Target (morphogenetic protein): MKERGMIFNDAMVRAILEGRKTQTRRPVKNVRADNCLVIRKPTKKRNGVYTHVMDAPEHGLCPFGNVGDRIWVRETFNAFWLDNDVIQEIKDGVSLASELCDYKADYSDSSKPAEGWTPSIHMPRWASRILLEITDVRVERLHDMSEADAKAEGASPATYKITPPEAVYRVGFGDIWRGIYGQENWLSNPWVWVIEFKRIQEA

Starting binder (nanobody, VHH): QLQLVESGGGLVQAGGSLRLSCTASGSADFMGWFRQGPGKEREFVASIDWSDGSTYYVDSVKGRFTISRDNAKNTLYLQMNSLKSEDTAVYYCAAAFIEDDGKFKHWGKGTRVTVSS

This is the structural model for those sequences.
Amino acid sequence: MKERGMIFNDAMVRAILEGRKTQTRRPVKNVRADNCLVIRKPTKKRNGVYTHVMDAPEHGLCPFGNVGDRIWVRETFNAFWLDNDVIQEIKDGVSLASELCDYKADYSDSSKPAEGWTPSIHMPRWASRILLEITDVRVERLHDMSEADAKAEGASPATYKITPPEAVYRVGFGDIWRGIYGQENWLSNPWVWVIEFKRIQEA
Amino acid sequence: QLQLVESGGGLVQAGGSLRLSCTASGSADFMGWFRQGPGKEREFVASIDWSDGSTYYVDSVKGRFTISRDNAKNTLYLQMNSLKSEDTAVYYCAAAFIEDDGKFKHWGKGTRVTVSS
Repeated sequence: MKERGMIFNDAMVRAILEGRKTQTRRPVKNVRADNCLVIRKPTKKRNGVYTHVMDAPEHGLCPFGNVGDRIWVRETFNAFWLDNDVIQEIKDGVSLASELCDYKADYSDSSKPAEGWTPSIHMPRWASRILLEITDVRVERLHDMSEADAKAEGASPATYKITPPEAVYRVGFGDIWRGIYGQENWLSNPWVWVIEFKRIQEA
Repeated sequence: QLQLVESGGGLVQAGGSLRLSCTASGSADFMGWFRQGPGKEREFVASIDWSDGSTYYVDSVKGRFTISRDNAKNTLYLQMNSLKSEDTAVYYCAAAFIEDDGKFKHWGKGTRVTVSS
């Protein structure tokens, strides 16, 4: 069992904490024109070894982990006021980071402190309050997601009058995806890692 | 391949100011500045989360340097004020993606800043 950090924005952290988000999609990088990934690069003396992207999880190619692995959530936070002694107490398990740090996801836009936030990429493991266990890993085309999948991504339903009722979560997810990766990426219908997870408590 | 091109380096007297720019060929999730002084290892200076604008600075530059962005131009800036001789370095623009666990794997060639006493 391995444990890896994974970055989520404020809205997705809220969705995890509220139990709405149990899936996350991340683009598959370096997909060849034949829809394959490289398992082993070619050399002057041997051919390369490749797999179709949909088979990639069974070859351990998912950079975010395998089934049974854990994800510690990295989110925008503030621990500016904690001195080294308090931080050591958190590392030793004497104190809880969730009780001592501020997390941007816990604030509404109207009550949010204007400054002092540290980007998620700088969150150390001791500051993370959310631990996830991977329950499934697969590869799909982005637009093959179902309405139930979009709901499990933590999307809010779209409220546009032209949106069909049966697609409100997929349209909502599309807005989220475009906000993160842009319109061109959305239109390309990329291959994505689909990671399913459950929130766990430390025993 | 994401390309990063820095500009704005030069020679400046102590106490002076410079503004560095970095133009990216595409979007990144995080961008930042690193520097390498003479005979030293490359060190982190500042970073910005491209989505929400949150920033982080190494202690030695807090209050003197400001990182900022222009989303429309895919351009990162570093405003350097109250420059000191120890700020003399080659400054590198860097980018990171969420799928790389936020590790900075994309680098520019650097722009040289010399602070004379």

The target site includes strand residues Gly5, Met6, Ile7, Arg26 and Arg74, loop residues Lys29, Phe64 and Trp117 to Pro119, and helical residues Lys104, Ser120 to His122 and Tyr181. Both chains are numbered sequentially, without an antibody numbering scheme. All structures and effects on binding are computed rather than measured. Each variant makes replacements in the baseline, the best binder so far, which is initially the starting nanobody.

Variant 1 combines F30Y and D52L. Binder Phe30 rests against target Ile7 and Ile121, while binder Asp52 lies near the like charge of target Asp10. The predicted outcome is a binder far looser than the baseline. The variant cannot be placed reliably on the target, so its contacts are unknown. Any relief of charge repulsion is apparently outweighed, but the cost cannot be assigned to either replacement.

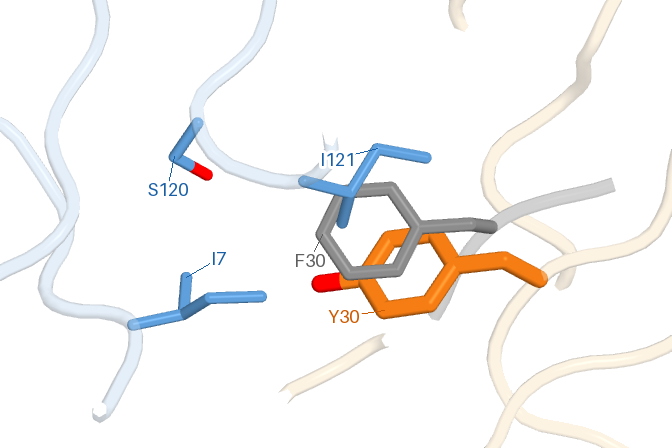
F30Y is shown with the old side chain in gray, the new one in orange, and target Ile7, Ser120 and Ile121 in blue. Only one of the repeated predictions is pictured each time, with dashes for its possible hydrogen bonds; the text follows the consensus of the predictions, so the two can differ.

Variant 2 pairs F30I with E99L. The first alters the ring against target Ile7 and Ile121, and the second a glutamate that lies along target Lys29 and forms a salt bridge with it. The computed effect is a much looser hold on the target. No dependable pose emerges. Leucine cannot form the salt bridge and isoleucine lacks the flat aromatic face, and either loss could matter.

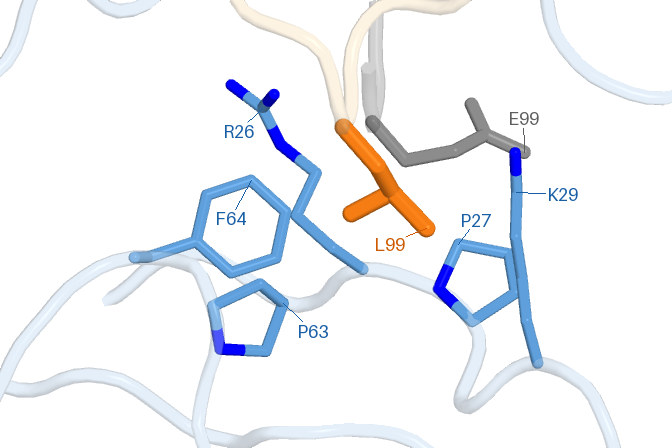
E99L is shown with target Arg26, Pro27, Lys29, Pro63 and Phe64.

Variant 3 joins F30Y, beside the same target isoleucines, with D101G. Binder Asp101 engages target Arg74 through a salt bridge and a backbone hydrogen bond. The pair is expected to make the binder looser than the baseline. Its placement is again uncertain. Glycine gives up the charge and may make the loop more flexible, though the added hydroxyl at binder position 30 could also contribute.

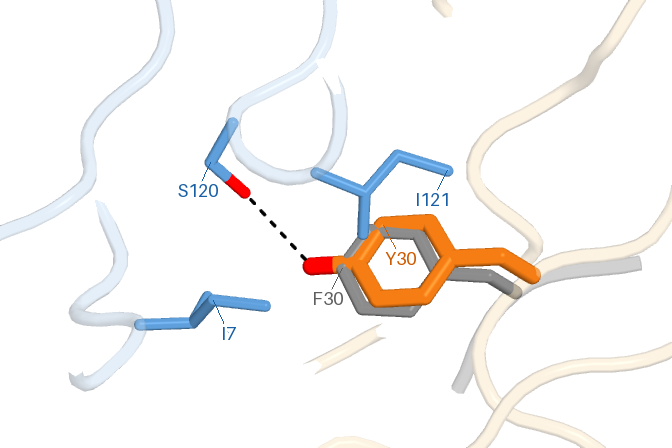
F30Y is shown beside target Ile7, Ser120 and Ile121.

Variant 4 carries S54I and D101N. Binder Ser54 sits against target Trp117 and Pro119, and binder Asp101 pairs with target Arg74. The modelled outcome is a binder far tighter than the baseline, and both replacements are carried forward. Binder Ile54 keeps the serine's partners and also reaches target Lys104. Binder Asn101 loses the salt bridge but retains the backbone hydrogen bond to target Arg74 and adds hydrogen bonds to the backbone of target Gly5 and Ile7. Isoleucine plausibly covers the nonpolar rings better, while an amide, unlike a carboxylate, can both donate and accept hydrogen bonds. Their separate shares of the gain are unknown.

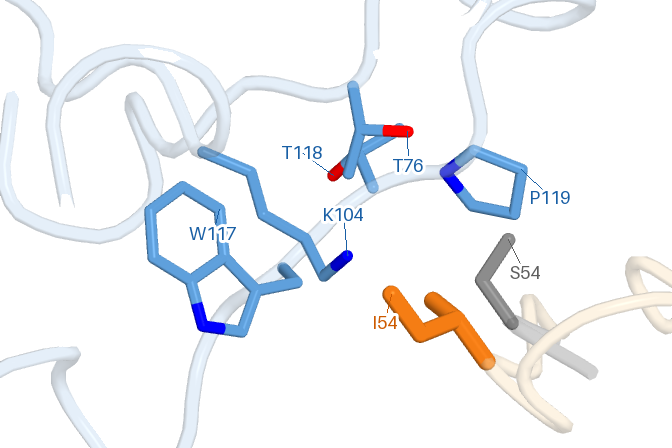
S54I is shown with target Thr76, Lys104, Trp117, Thr118 and Pro119.

Variant 5 introduces F97L and K103A at binder positions with no persistent target contact. The predicted hold on the target is neither tighter nor looser, and the baseline stays. The new side chains also stay clear of the target, while binder Glu99 stops resting against target Tyr181. That contact seems dispensable, as do the original side chains, unless opposing effects cancel.

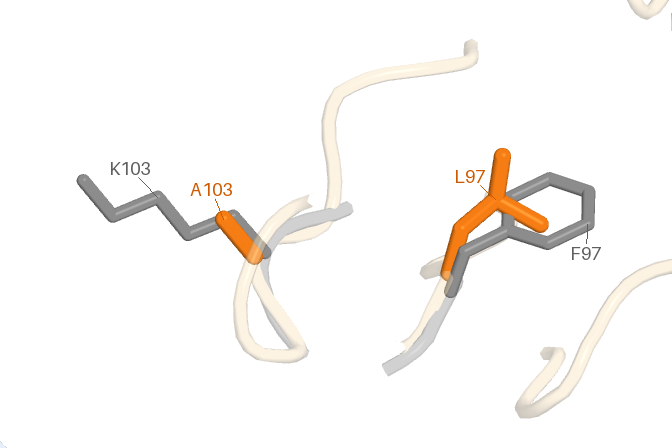
F97L and K103A are shown, with no target residue near enough to draw.

Variant 6 makes the single replacement W50S, where binder Trp50 has no lasting contact with the target. This is predicted to make the binder far looser than the baseline. Ser50 makes no such contact either, but binder Glu99 leaves target Tyr181 and binder Asn101 loses its hydrogen bond to the backbone of target Ile7. The effect appears indirect: the large indole may support the binding loops in a way that serine cannot.

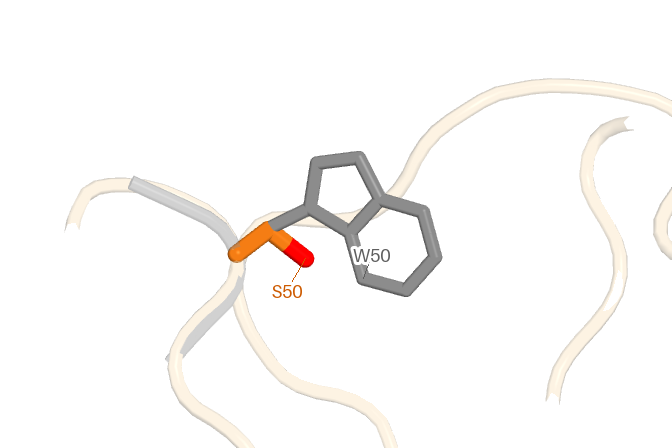
W50S is shown, with no target residue within drawing range.

Variant 7 combines F97L with K105N. Neither binder Phe97 nor Lys105 touches the target consistently. The computed outcome is a binder tighter than the baseline, and this variant becomes the new baseline. The replaced positions remain out of contact, but binder Ile98 now meets target Arg26 and binder Asn101 meets target Phe64, suggesting that the loop between them settles differently. The contacts lost with W50S are lost here too, so they alone are unlikely to explain that result. The neutral showing of F97L in variant 5 points toward K105N or the combination, but neither replacement is tested alone.

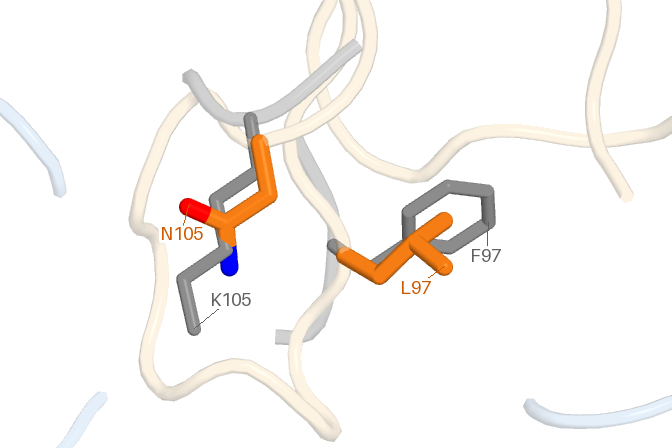
K105N and F97L are shown, with no target residue close enough to include.

Variant 8 carries N101G and G102Y. Binder Asn101 hydrogen-bonds to the backbone of target Gly5 and lies against target Met6 and Phe64, while binder Gly102 grazes target Ile7 and Ile121. The modelled effect is a much looser hold on the target. The nanobody adopts a different pose, with its Gly101 brushing target Val171 and Arg178 and its Tyr102 against target Arg170. Removing the amide, crowding a glycine position with a ring, or both probably spoils the original fit.

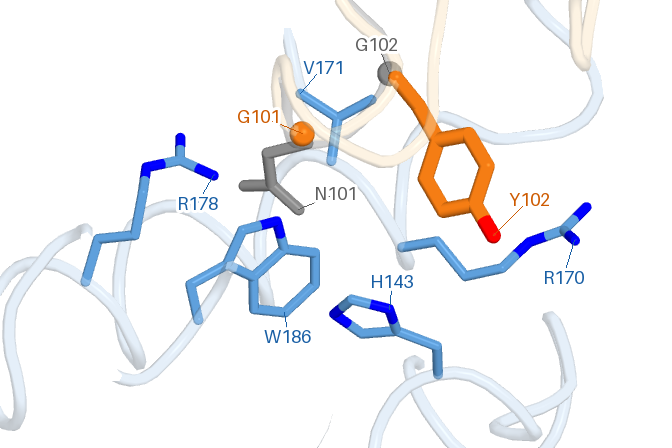
N101G and G102Y are shown with the old binder laid onto the new pose, near target His143, Arg170, Val171, Arg178 and Trp186.

Variant 9 pairs F30Y with L97G. Binder Phe30 contacts target Ile7 and Ile121, whereas binder Leu97 has no regular target partner. Together they are expected to make the binder far looser than the baseline. Tyr30 keeps the ring's contacts and adds a hydrogen bond to target Ser120. Binder Asn101 regains hydrogen bonds with target Ile7 and Arg74, and binder Glu99 leans on target Lys29, but the packing against target Arg26 and Phe64 gained in variant 7 disappears. Glycine may leave the loop poorly supported, and the extra hydrogen bonds evidently do not compensate for the pair's cost.

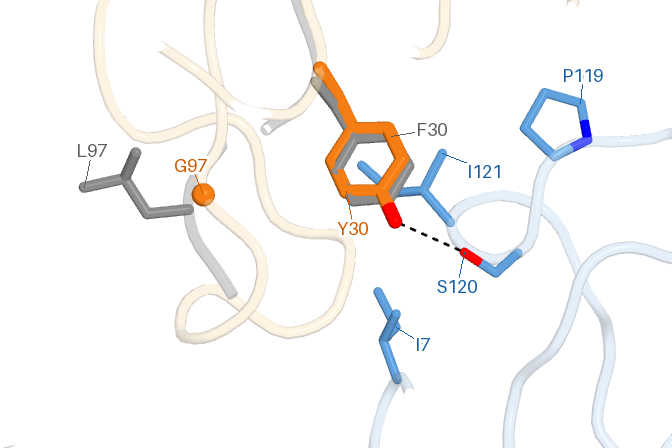
F30Y and L97G are shown with target Ile7, Pro119, Ser120 and Ile121.

Variant 10 introduces D29M and Y56H. Binder Asp29 only skims target Ile180, while binder Tyr56 lies across target Thr118, Pro119 and His122. The predicted outcome is a binder much looser than the baseline. There is no trustworthy pose from which to read contacts. The smaller, more polar histidine may cover the tyrosine's patch poorly, although a cost from D29M cannot be excluded.

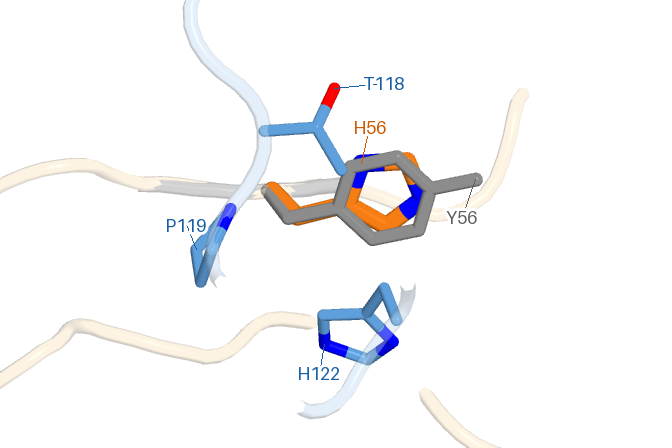
Y56H is shown with the variant laid onto the earlier design's pose, beside target Thr118, Pro119 and His122.

Variant 11 consists of F104W, at a binder phenylalanine that rests on target Ile121. The computed effect is a tighter hold on the target, and the replacement joins the baseline. Binder Trp104 contacts the same isoleucine and gains no new partner. The broader indole probably covers this nonpolar side chain more completely.

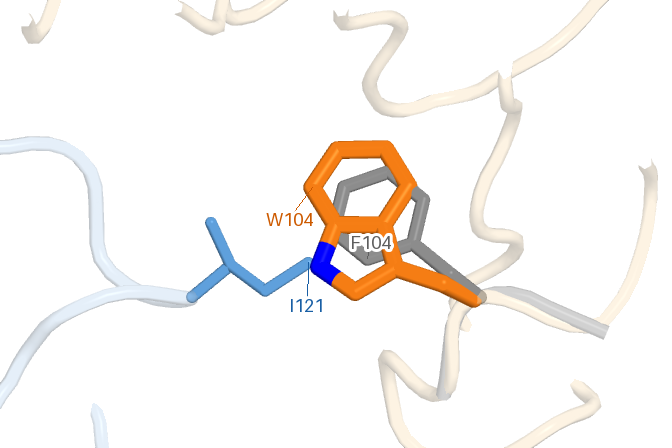
F104W is shown next to target Ile121.

Variant 12 makes F30Y alone, altering the ring that meets target Ile7 and Ile121. This is predicted to make the binder looser than the baseline. Binder Tyr30 preserves that packing and hydrogen-bonds to target Ser120. The bond may not repay the cost of stripping water from a hydroxyl in largely nonpolar surroundings, a reading consistent with every earlier variant containing F30Y.

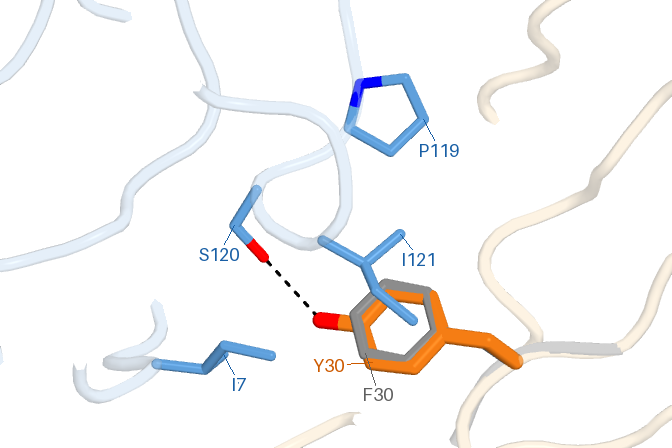
F30Y is shown among target Ile7, Pro119, Ser120 and Ile121.

Variant 13 introduces N101L. The binder's asparagine bonds to the backbone of target Gly5 and touches target Met6 and Phe64. The modelled outcome is a binder looser than the baseline. Leu101 still meets target Phe64 and makes a backbone hydrogen bond to target Arg74, but the contacts with target Gly5 and Met6 are gone. Since leucine is similar in size, the polar amide is likely what suits this stretch of target backbone.

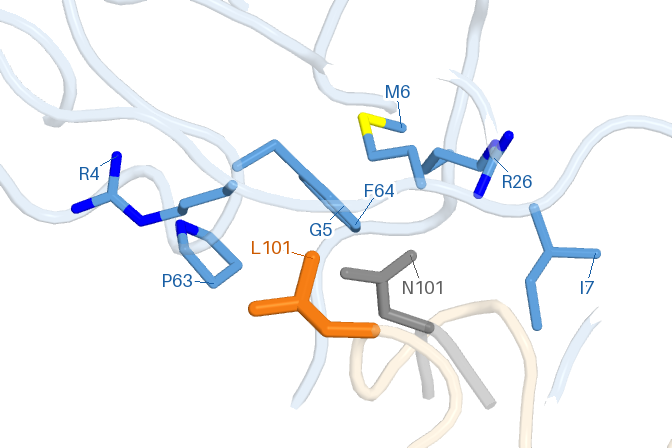
N101L is shown with target Arg4, Gly5, Met6, Ile7, Arg26, Pro63 and Phe64.

Variant 14 combines F30I and W104I. Both original binder rings lie against target Ile121, and Phe30 also reaches target Ile7. The expected effect is a far looser hold on the target. The complex cannot be modelled with confidence. As with the other variant containing F30I, the replacements are not separated, but hydrophobicity alone seems insufficient where broad aromatic faces previously met the target.

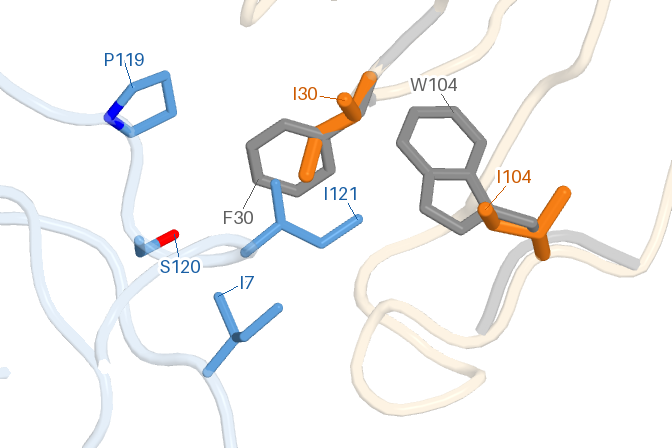
F30I and W104I are shown with the variant laid onto the earlier design's pose, near target Ile7, Pro119, Ser120 and Ile121.

Variant 15 carries I98E. In the current baseline, binder Ile98 makes only glancing contact with target Ile7, Arg26 and Tyr181. The replacement is computed to make the binder far looser than the baseline. Glu98 lightly touches the same residues along with target Phe8, Phe64 and Ile180. Elsewhere, binder Phe30 gains contact with target Pro119 and binder Asn101 loses target Met6. The likely penalty is a charge placed among mostly nonpolar side chains, with no salt bridge forming to target Arg26.

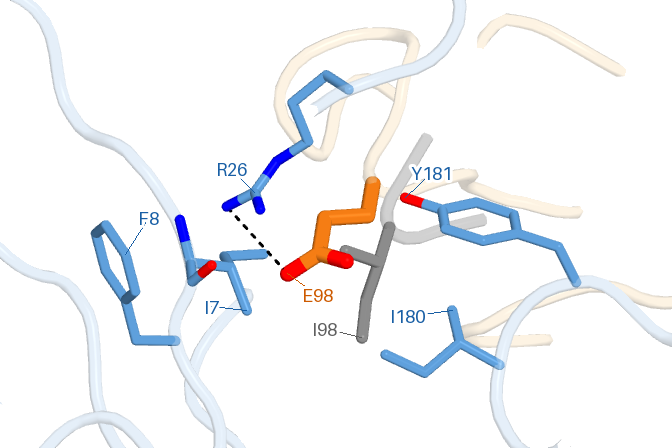
I98E is shown with target Ile7, Phe8, Arg26, Ile180 and Tyr181.

Variant 16 pairs N101D with K103A. Binder Asn101 engages target Gly5, Met6 and Phe64, while binder Lys103 has no stable target contact. The predicted outcome is a binder looser than the baseline. Ala103 remains out of contact, and Asp101 makes only a backbone hydrogen bond to target Arg74, without recovering the starting salt bridge. Because K103A is tolerated in variant 5, loss of the amide is the more probable cause, though it is not isolated here.

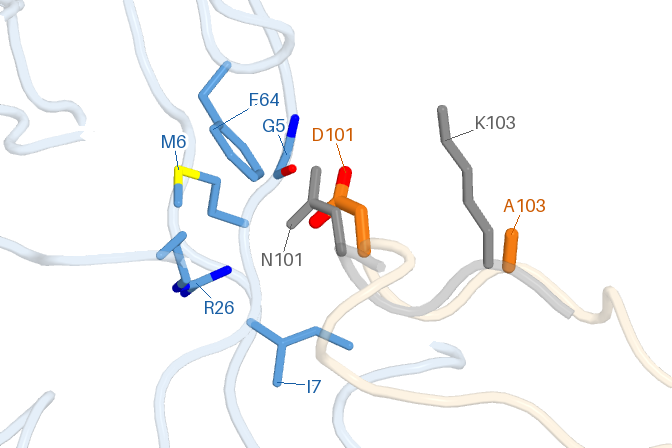
N101D and K103A are shown with target Gly5, Met6, Ile7, Arg26 and Phe64.

The best design overall is variant 11, which carries S54I, F97L, D101N, F104W and K105N. Its interface is modelled with confidence, and it is predicted to bind far more tightly than the starting nanobody.

Final binder: QLQLVESGGGLVQAGGSLRLSCTASGSADFMGWFRQGPGKEREFVASIDWSDGITYYVDSVKGRFTISRDNAKNTLYLQMNSLKSEDTAVYYCAAALIEDNGKWNHWGKGTRVTVSS

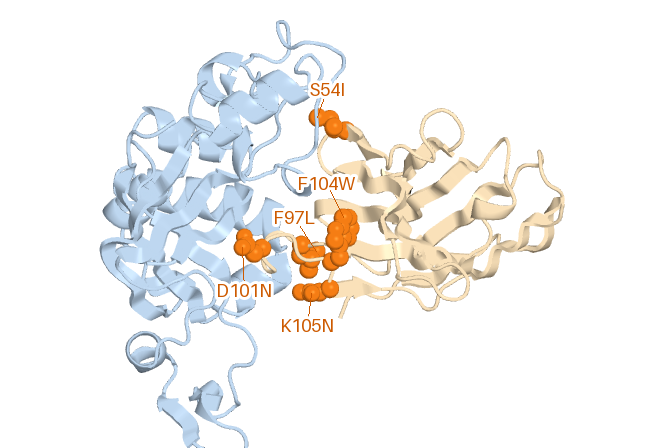
The whole final complex is shown with the target in pale blue, the binder in pale orange, and side chains that differ from the start as orange spheres.

For this target, the predictions favor aromatic packing around target Ile7 and Ile121, with phenylalanine at binder position 30 and tryptophan at 104. They favor asparagine at binder position 101, where it bonds to the backbone of target Gly5 and fits against target Met6 and Phe64. In the preferred design, binder Ile54 and Tyr56 cover target Trp117 to Pro119, and binder Phe44, Ser47 and Tyr56 gather around target His122. Acidic side chains form salt bridges, binder Asp52 with target Lys104 and binder Glu99 and Asp100 with target Lys29. Away from direct contact, the predictions favor keeping binder Trp50 and combining Leu97 with Asn105. They disfavor a hydroxyl on the binder's ring at 30, a negative charge at 98 and loss of the amide at 101. On the weaker evidence of paired replacements, they also argue against isoleucine at binder positions 30 and 104, histidine at 56, glycine at 97 and a bulky ring at 102.